The target is the adaptor protein ClpS core domain-containing protein from unclassified Acidobacteriota.

Target sequence: MAGTTLDTDIDRSAKDDLSKLYHVIILNDDDHTFEYVIEMLQAIFGLPYATALAHTVEADSTGSSIVFTTTLKEAEHKRDQIHAYGPDWRLPHSRGSVAALVERAK

Starting nanobody (VHH), numbered sequentially rather than by an antibody scheme: QLQLVESGGGLVQAGGSMRLSCAASGSIIGKGFGWHRQAPGKQRELVAAIGRSKALYDDSVKGRFTISRDNTKNTVYLQMNSLKVEDTAVYYCARLEFSLGSFFNYWGQGTQVTVSS

Predicted structure:
């Protein structure tokens, strides 16, 4: 049985659009330093340093990290902000942003 | 719960080296770790963090300290070189763990590092 609030009633499609949540997920790569990812997460999501560090290390350790959960439109906006953040100046081979996905929660 | 035990601290002269160990009670695969320190009268501060392969260092220790891990021994290390008096602190190992925004949710007793001039 799933959680209480998000799973109490699945058959609410017209009403559930406001209750549906989406994950913003960053993917690990070799083109960005920990410093870049921390700075990016703080700039885009306003996360405390310790939280941004935790997500950054998790992405390296497991391959990805869910950094934010919100409505679809906001999640897509945040993904677009990640993709616009640009290359890591610390690494000469960095050509672009961290890759990010939006995925329905549950 | 994964338990962490720090060791390797002690007294060392400035310019010297020391290696700290953080032994985990179980597998460290898929988990990230950090070393923190707390000097007298100061707040606890991150010294270094390590994931699978990448590491992060506080600017005050870059080039002098190296964080590493040995997954077969379930141990995380902090190699400290070119030690300075200002490195004197209690050093703590902590696991990166996600439980409702919690990070570094375990702190042991730490290991004292004292650097004399």
């Amino acid at each position: 049985m799933a959680g209480t609030t998000l799973d109490t009633d699945i058959d609410r499609s017209a009403k559930d659009d406001l209750s549906k949540l989406y994950h913003v997920i960053i993917l690990n790569d070799d083109d960005h330093t920990f410093e870049y990812v921390i700075e990016m997460l703080q700039a885009i999501f306003g996360l405390p340093y310790a939280t941004a560090l935790a997500h950054t290390v998790e992405a390296d350790s497991t391959g990805s990290s869910i950094v934010f959960t919100t409505t679809l439109k906001e999640a897509e906006h945040k993904r677009d902000q990640i993709h616009a953040y640009g290359p890591d100046w610390r690494l000469p081979h960095s050509r672009g942003s961290v890759a990010a996905l939006v995925e329905r929660a549950k | 719960q994964l338990q962490l035990v720090e060791s390797g601290g002690g007294l060392v002269q400035a310019g010297g080296s020391m290696r700290l160990s953080c032994a985990a009670s179980g597998s460290i695969i898929g988990k990230g770790f950090g070393w923190h320190r707390q000097a007298p009268g100061k707040q606890r501060e991150l010294v270094a963090a390590i994931g699978r392969s990448k590491a992060l260092y506080d600017d005050s220790v870059k080039g002098r300290f190296t964080i590493s891990r040995d997954n077969t021994k379930n141990t995380v290390y902090l190699q400290m070189n070119s030690l300075k008096v200002e490195d004197t602190a209690v050093y703590y190992c902590a696991r990166l763990e996600f439980s409702l925004g919690s990070f570094f949710n375990y702190w042991g007793q730490g290991t004292q590092v004292t650097v004399s001039s």

The structures and binding effects described here, however plausible, are computed predictions and have not been measured.

## Trial 1: G32S

The binder's G32, in CDR1, lightly brushes target V57 and S61. Per the model, G32S probably impairs recognition of the target severely, and the starting design remains the baseline. The mutant cannot be placed reliably on the target. Since glycine has no side chain, one inference is that even serine needs more room than this site offers.

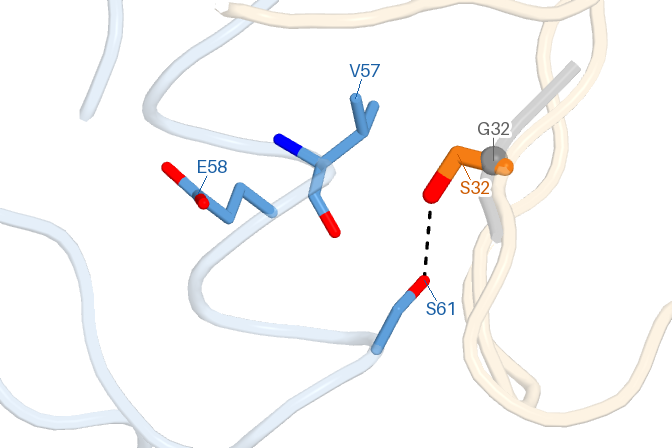
G32S beside target V57, E58 and S61, with the old residue in gray, the new side chain in orange and target residues in blue. Here and below, any dashes link polar atoms that lie close in one sampled model; the text goes by what most predictions agree on, which may be fewer bonds.

## Trial 2: A55G

In CDR2, A55 makes only glancing contact with target F34. Binding is evaluated for A55G, which is predicted neither to help nor to hurt, so alanine stays. Glycine grazes F34 in the same way, suggesting that the methyl group contributes little.

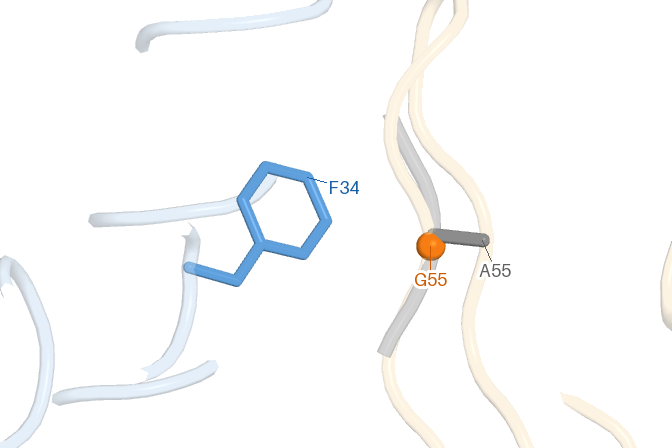
A55G beside target F34.

## Trial 3: F98I

The ring of F98, in CDR3, rests against the helical target residues A54, H55 and E58. If the binder takes on F98I, its engagement with the target is expected to be enhanced, and the mutation enters the baseline. Isoleucine keeps the same partners, while binder K54 loses a hydrogen bond to target N28. The contacts do not explain the gain, though a smaller, branched hydrophobe may fit the helix more comfortably.

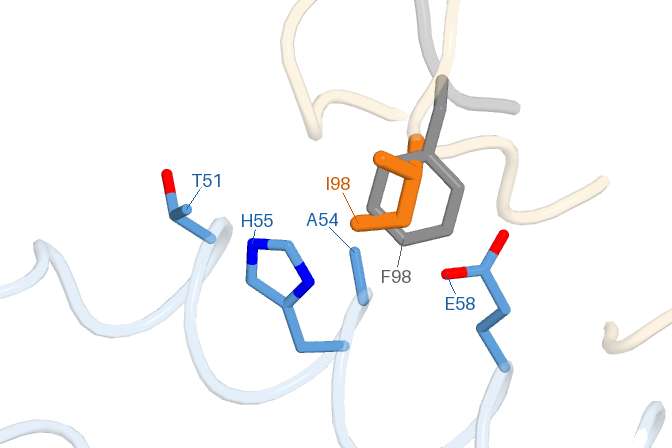
F98I with target T51, A54, H55 and E58.

## Trial 4: S102E

S102, also in CDR3, lies against target T51. Bearing the S102E substitution, the binder is predicted to bind more strongly, and the mutation is carried forward with F98I. The glutamate has no persistent target partner. Elsewhere, binder K54 regains its hydrogen bond to target N28, and binder L96 loses contact with target V57. The benefit may be indirect, arising from loop conformation or overall charge.

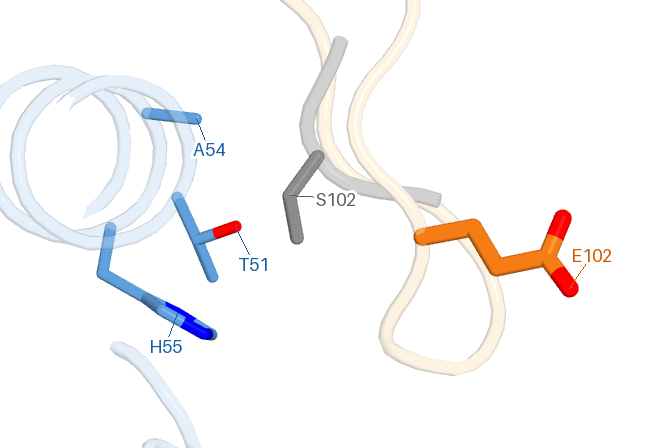
S102E with target T51, A54 and H55.

## Trial 5: L96V

In the new baseline, L96 of CDR3 leans on target L53. Per the model, L96V probably leaves recognition intact, and the baseline keeps its leucine. Valine meets target A54 and V57 instead, so one nonpolar contact appears to be traded for others of similar worth.

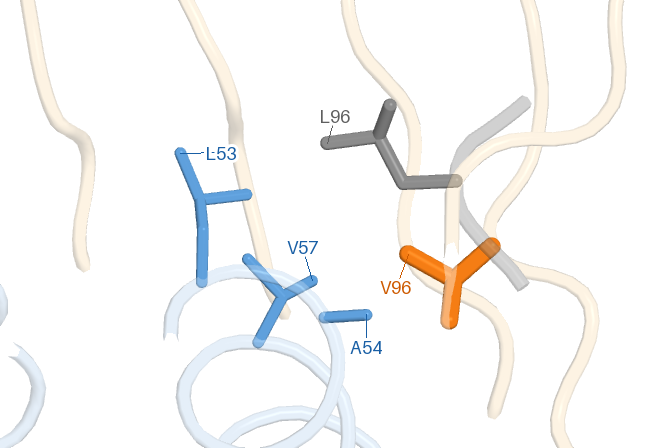
L96V with target L53, A54 and V57.

## Trial 6: G32A

G32A adds a methyl group where the binder's glycine skims target V57 and S61. In the computed evaluation it hurts binding greatly and is discarded. No dependable bound structure emerges. Alanine lacks serine's hydroxyl yet fares similarly, which points to size or backbone geometry more than polarity.

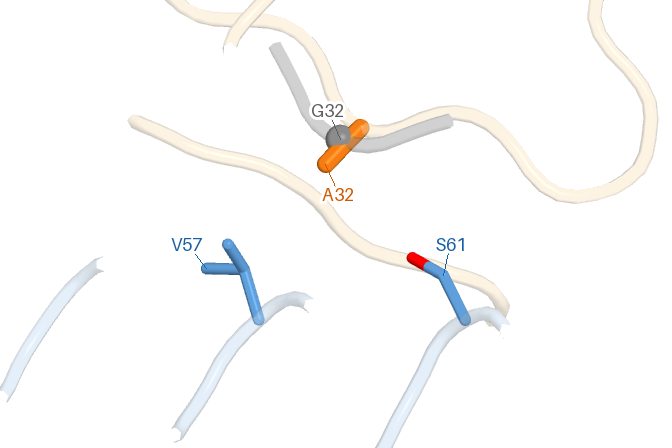
G32A beside target V57 and S61.

## Trial 7: L96Q

L96Q puts a polar amide in place of the binder leucine that contacts target L53. With this mutation, engagement is expected to be impaired, and leucine is retained. Glutamine only grazes target L53 and V57. Given that valine is tolerated, this nonpolar patch seems to need a hydrophobic partner more than one exact shape.

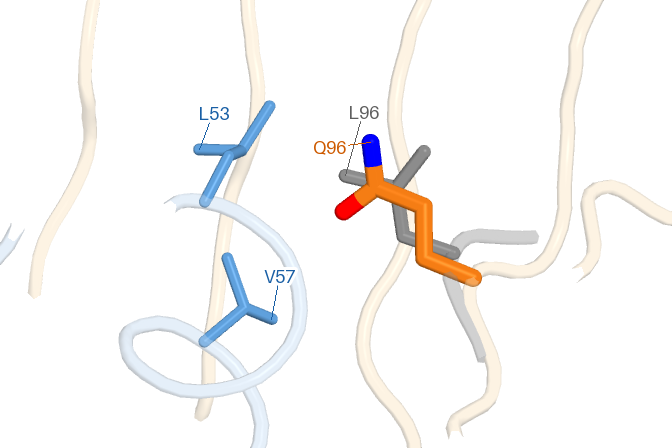
L96Q beside target L53 and V57.

## Trial 8: G51H

G51, in CDR2, sits just within reach of target F34, V57, D60 and S61. Bearing G51H, the binder is predicted to bind far less strongly, and the baseline is unchanged. The model finds no convincing complex, plausibly because an imidazole ring cannot fit where the loop approaches the target so closely.

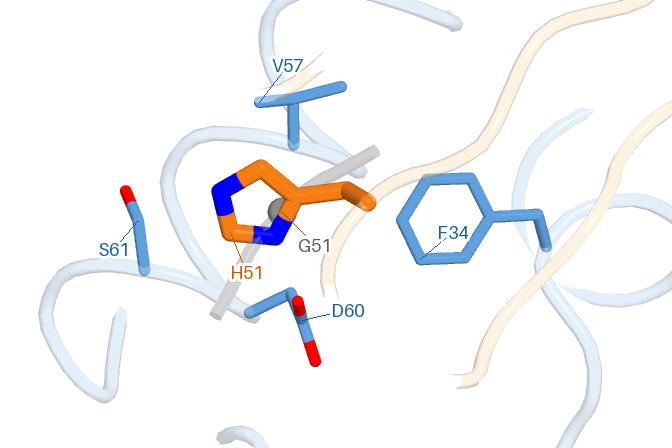
G51H among target F34, V57, D60 and S61.

## Trial 9: G32V

G32V introduces a branched hydrophobe at the CDR1 glycine bordering target V57 and S61. Per the model, it probably impairs recognition severely, so glycine stays. The binding arrangement is again uncertain. With serine, alanine and valine all disfavored, the position seems to require either the absence of a side chain or a backbone conformation that glycine adopts most readily.

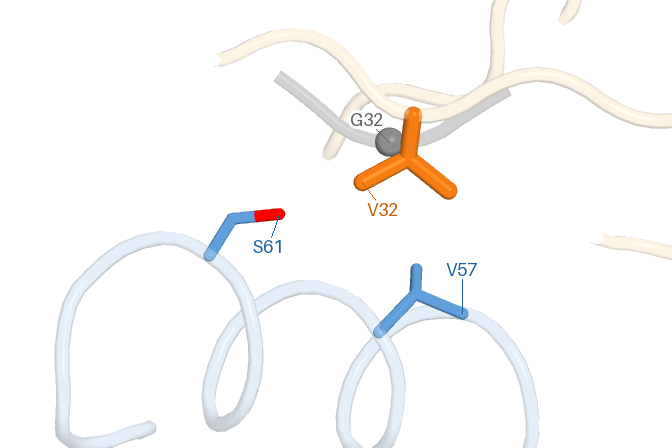
G32V beside target V57 and S61.

## Trial 10: G51S

Binding is next evaluated for G51S, at the binder glycine that lightly contacts target F34, V57, D60 and S61. The mutation hurts predicted binding greatly and is not kept. As with histidine, no reliable complex is obtained. Serine is much smaller, so the site may have almost no spare room, or the loop may depend on glycine's flexibility.

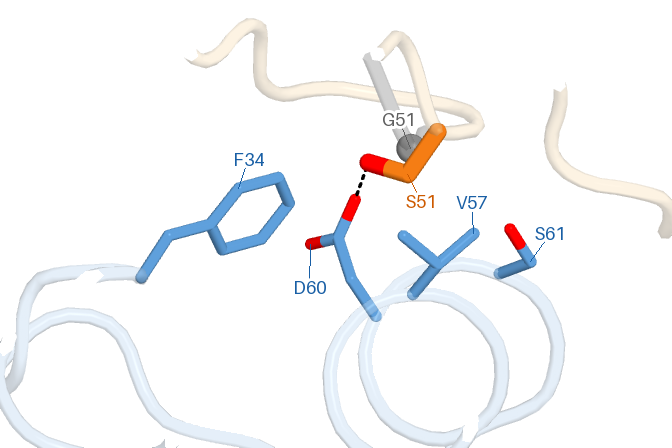
G51S among target F34, V57, D60 and S61.

## Trial 11: R52K

R52, in CDR2, lies against target D60 and S61, hydrogen bonds to D60 through its own backbone, and also bonds to the backbone of D60. If the binder takes on R52K, its modelled engagement will likely be preserved, and arginine remains in the baseline. Lysine keeps its own backbone bond and the packing against D60 but gives up the other contacts, which appear dispensable.

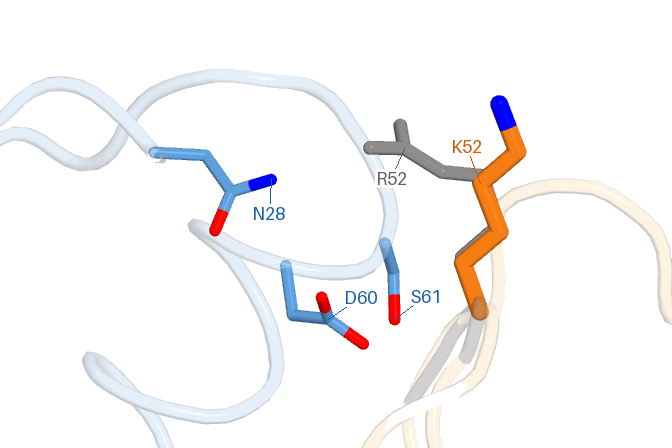
R52K with target N28, D60 and S61.

## Trial 12: R52Q

R52Q removes the positive charge from the same binder position, next to target D60 and S61. Bearing this substitution, the binder is predicted to bind with about the same strength, and the baseline stands. Glutamine makes the same contacts as lysine. Although target D60 is acidic, the position therefore seems to contribute more through its main chain than through its charge.

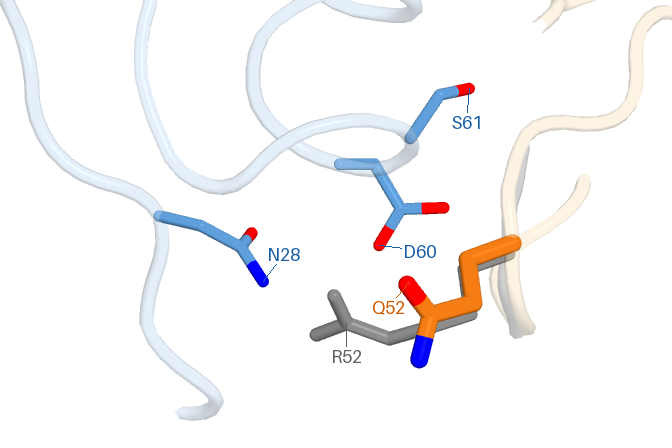
R52Q with target N28, D60 and S61.

## Trial 13: F103P

F103, in CDR3, covers target A50 and A54. Per the model, F103P probably enhances recognition, and it joins F98I and S102E in the baseline. Proline sits against target A50 and T51, and binder I98 now reaches T51 as well. Removing the large ring may let the loop settle differently along the helix, with a compact residue facing these small side chains.

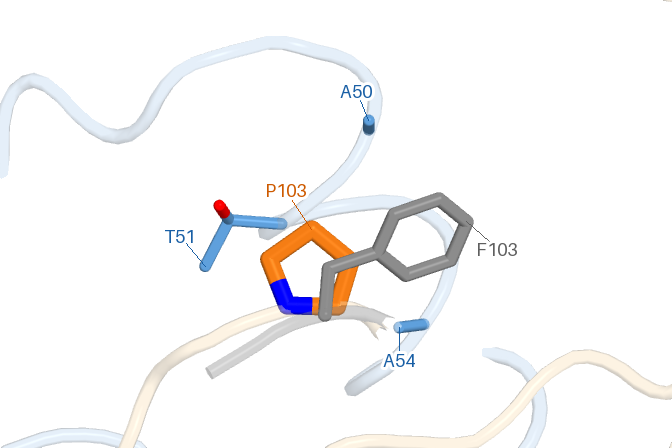
F103P with target A50, T51 and A54.

## Trial 14: I98N

The binder's I98 now spans target T51, A54, H55 and E58. Binding is evaluated for I98N, which is predicted to hurt it greatly, so isoleucine is kept. Asparagine retains only H55, to which it forms a hydrogen bond. Binder L46 loses target L53 and binder P103 loses target T51, while binder L96 and F104 gain contacts with target V57 and L53, respectively. The new interactions apparently cannot replace the broad coverage that isoleucine or phenylalanine provides.

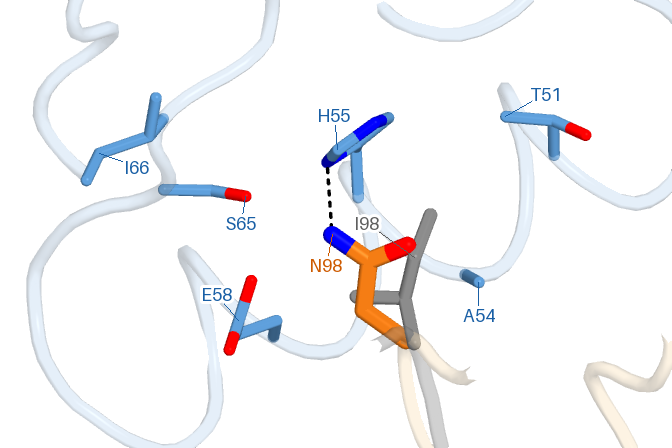
I98N with target residues including T51, A54, H55 and E58.

## Trial 15: F104Y

In the baseline, F104 of CDR3 has no lasting contact with the target. If the binder takes on F104Y, its engagement is expected to be preserved, and the mutation is not adopted. Tyrosine likewise finds no regular partner, so its hydroxyl probably lies outside the interface.

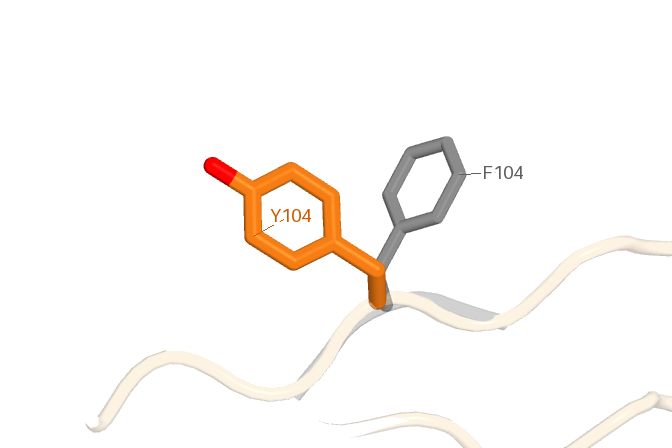
F104Y, with no target residue near enough to be drawn.

## Trial 16: P103S

The binder's P103 rests on target A50 and T51. With P103S, predicted binding strength is essentially unchanged, and proline stays. Serine makes only faint contact with target A50, T51 and A54. Because it serves about as well, the earlier gain may owe more to shedding phenylalanine's bulk than to proline's rigidity or packing.

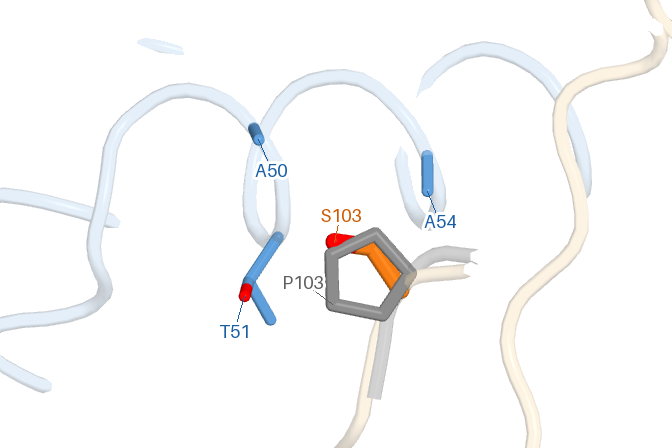
P103S with target A50, T51 and A54.

## Trial 17: E97R

E97, in CDR3, has marginal contact with target A54. Per the model, the charge reversal E97R probably impairs recognition, and glutamate is retained. Arginine is just as peripheral to A54, but the neighboring binder residue I98 loses its contact with target E58. The cost may therefore come from a disturbance of the loop that positions I98.

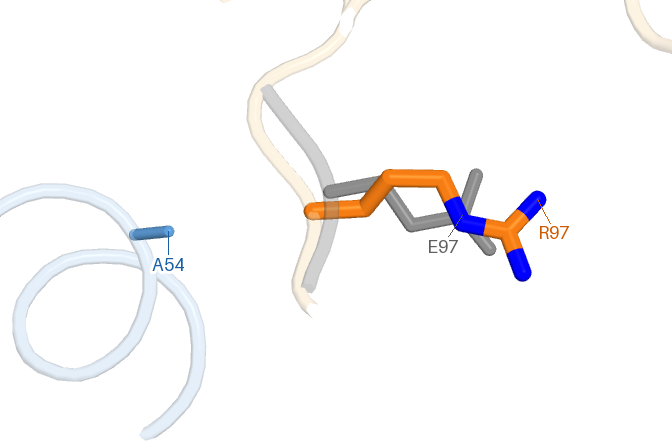
E97R beside target A54.

## Trial 18: K54Y

K54, in CDR2, hydrogen bonds to N28 and to the backbones of D29 and H32, all in a target loop. It also lies against target F34 and D60 and bonds to D60 through its own backbone. Bearing K54Y, the binder is predicted to bind far less strongly, so lysine stays. Tyrosine keeps the F34 contact and bonds to the backbone of target D30, but the rest of the network disappears. A flexible chain ending in an ammonium group can donate hydrogen bonds in several directions, which likely suits this acidic loop better than a rigid, neutral phenol.

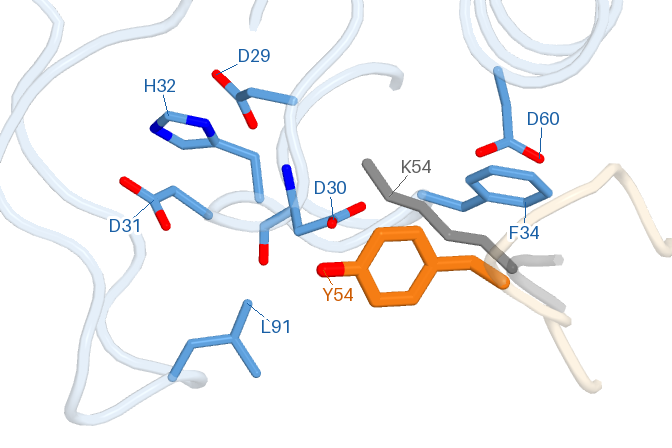
K54Y with target residues including D29, D30, H32, F34 and D60.

## The resulting design and the target's preferences

The best design overall carries F98I, S102E and F103P. It is predicted to bind far better than the starting nanobody, and its interface is modelled with confidence.

Final sequence: QLQLVESGGGLVQAGGSMRLSCAASGSIIGKGFGWHRQAPGKQRELVAAIGRSKALYDDSVKGRFTISRDNTKNTVYLQMNSLKVEDTAVYYCARLEISLGEPFNYWGQGTQVTVSS

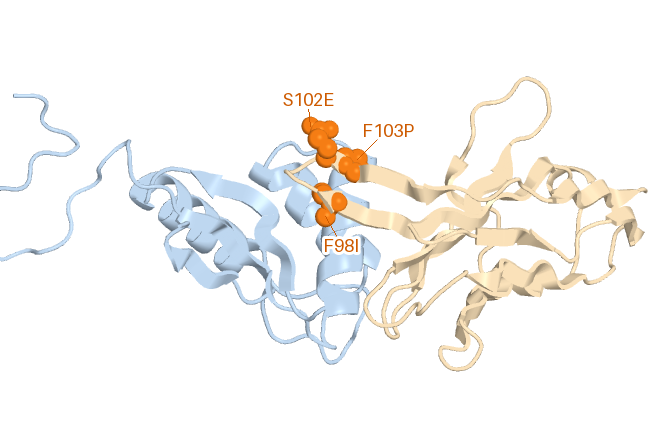
The whole final complex, with the target in pale blue, the binder in pale orange and the side chains changed by F98I, S102E and F103P as orange spheres.

In CDR2, the predictions favor a lysine at binder position 54, reaching the target loop from N28 to H32, together with backbone hydrogen bonds from binder positions 52 to 54 to target D60. Binder position 52 accepts arginine, lysine or glutamine, and position 55 accepts alanine or glycine. Binder L56 contacts target F34 and E35, while in the framework L46 meets target L53 and K62 forms a salt bridge with target E35; no trial tests these side chains.

In CDR3, which follows the target helix from A50 to E58, the predictions favor moderately sized hydrophobes: isoleucine at binder position 98 and leucine or valine at 96. They prefer a small residue such as proline or serine to phenylalanine at 103, and they favor glutamate at 97 and 102, although neither makes substantial direct contact.

The binder changes to avoid, on this computed evidence, are polar amides at 96 or 98, arginine at 97, tyrosine at 54, and replacement of the glycines at 32 and 51, where even a small side chain leaves no reliably predicted complex.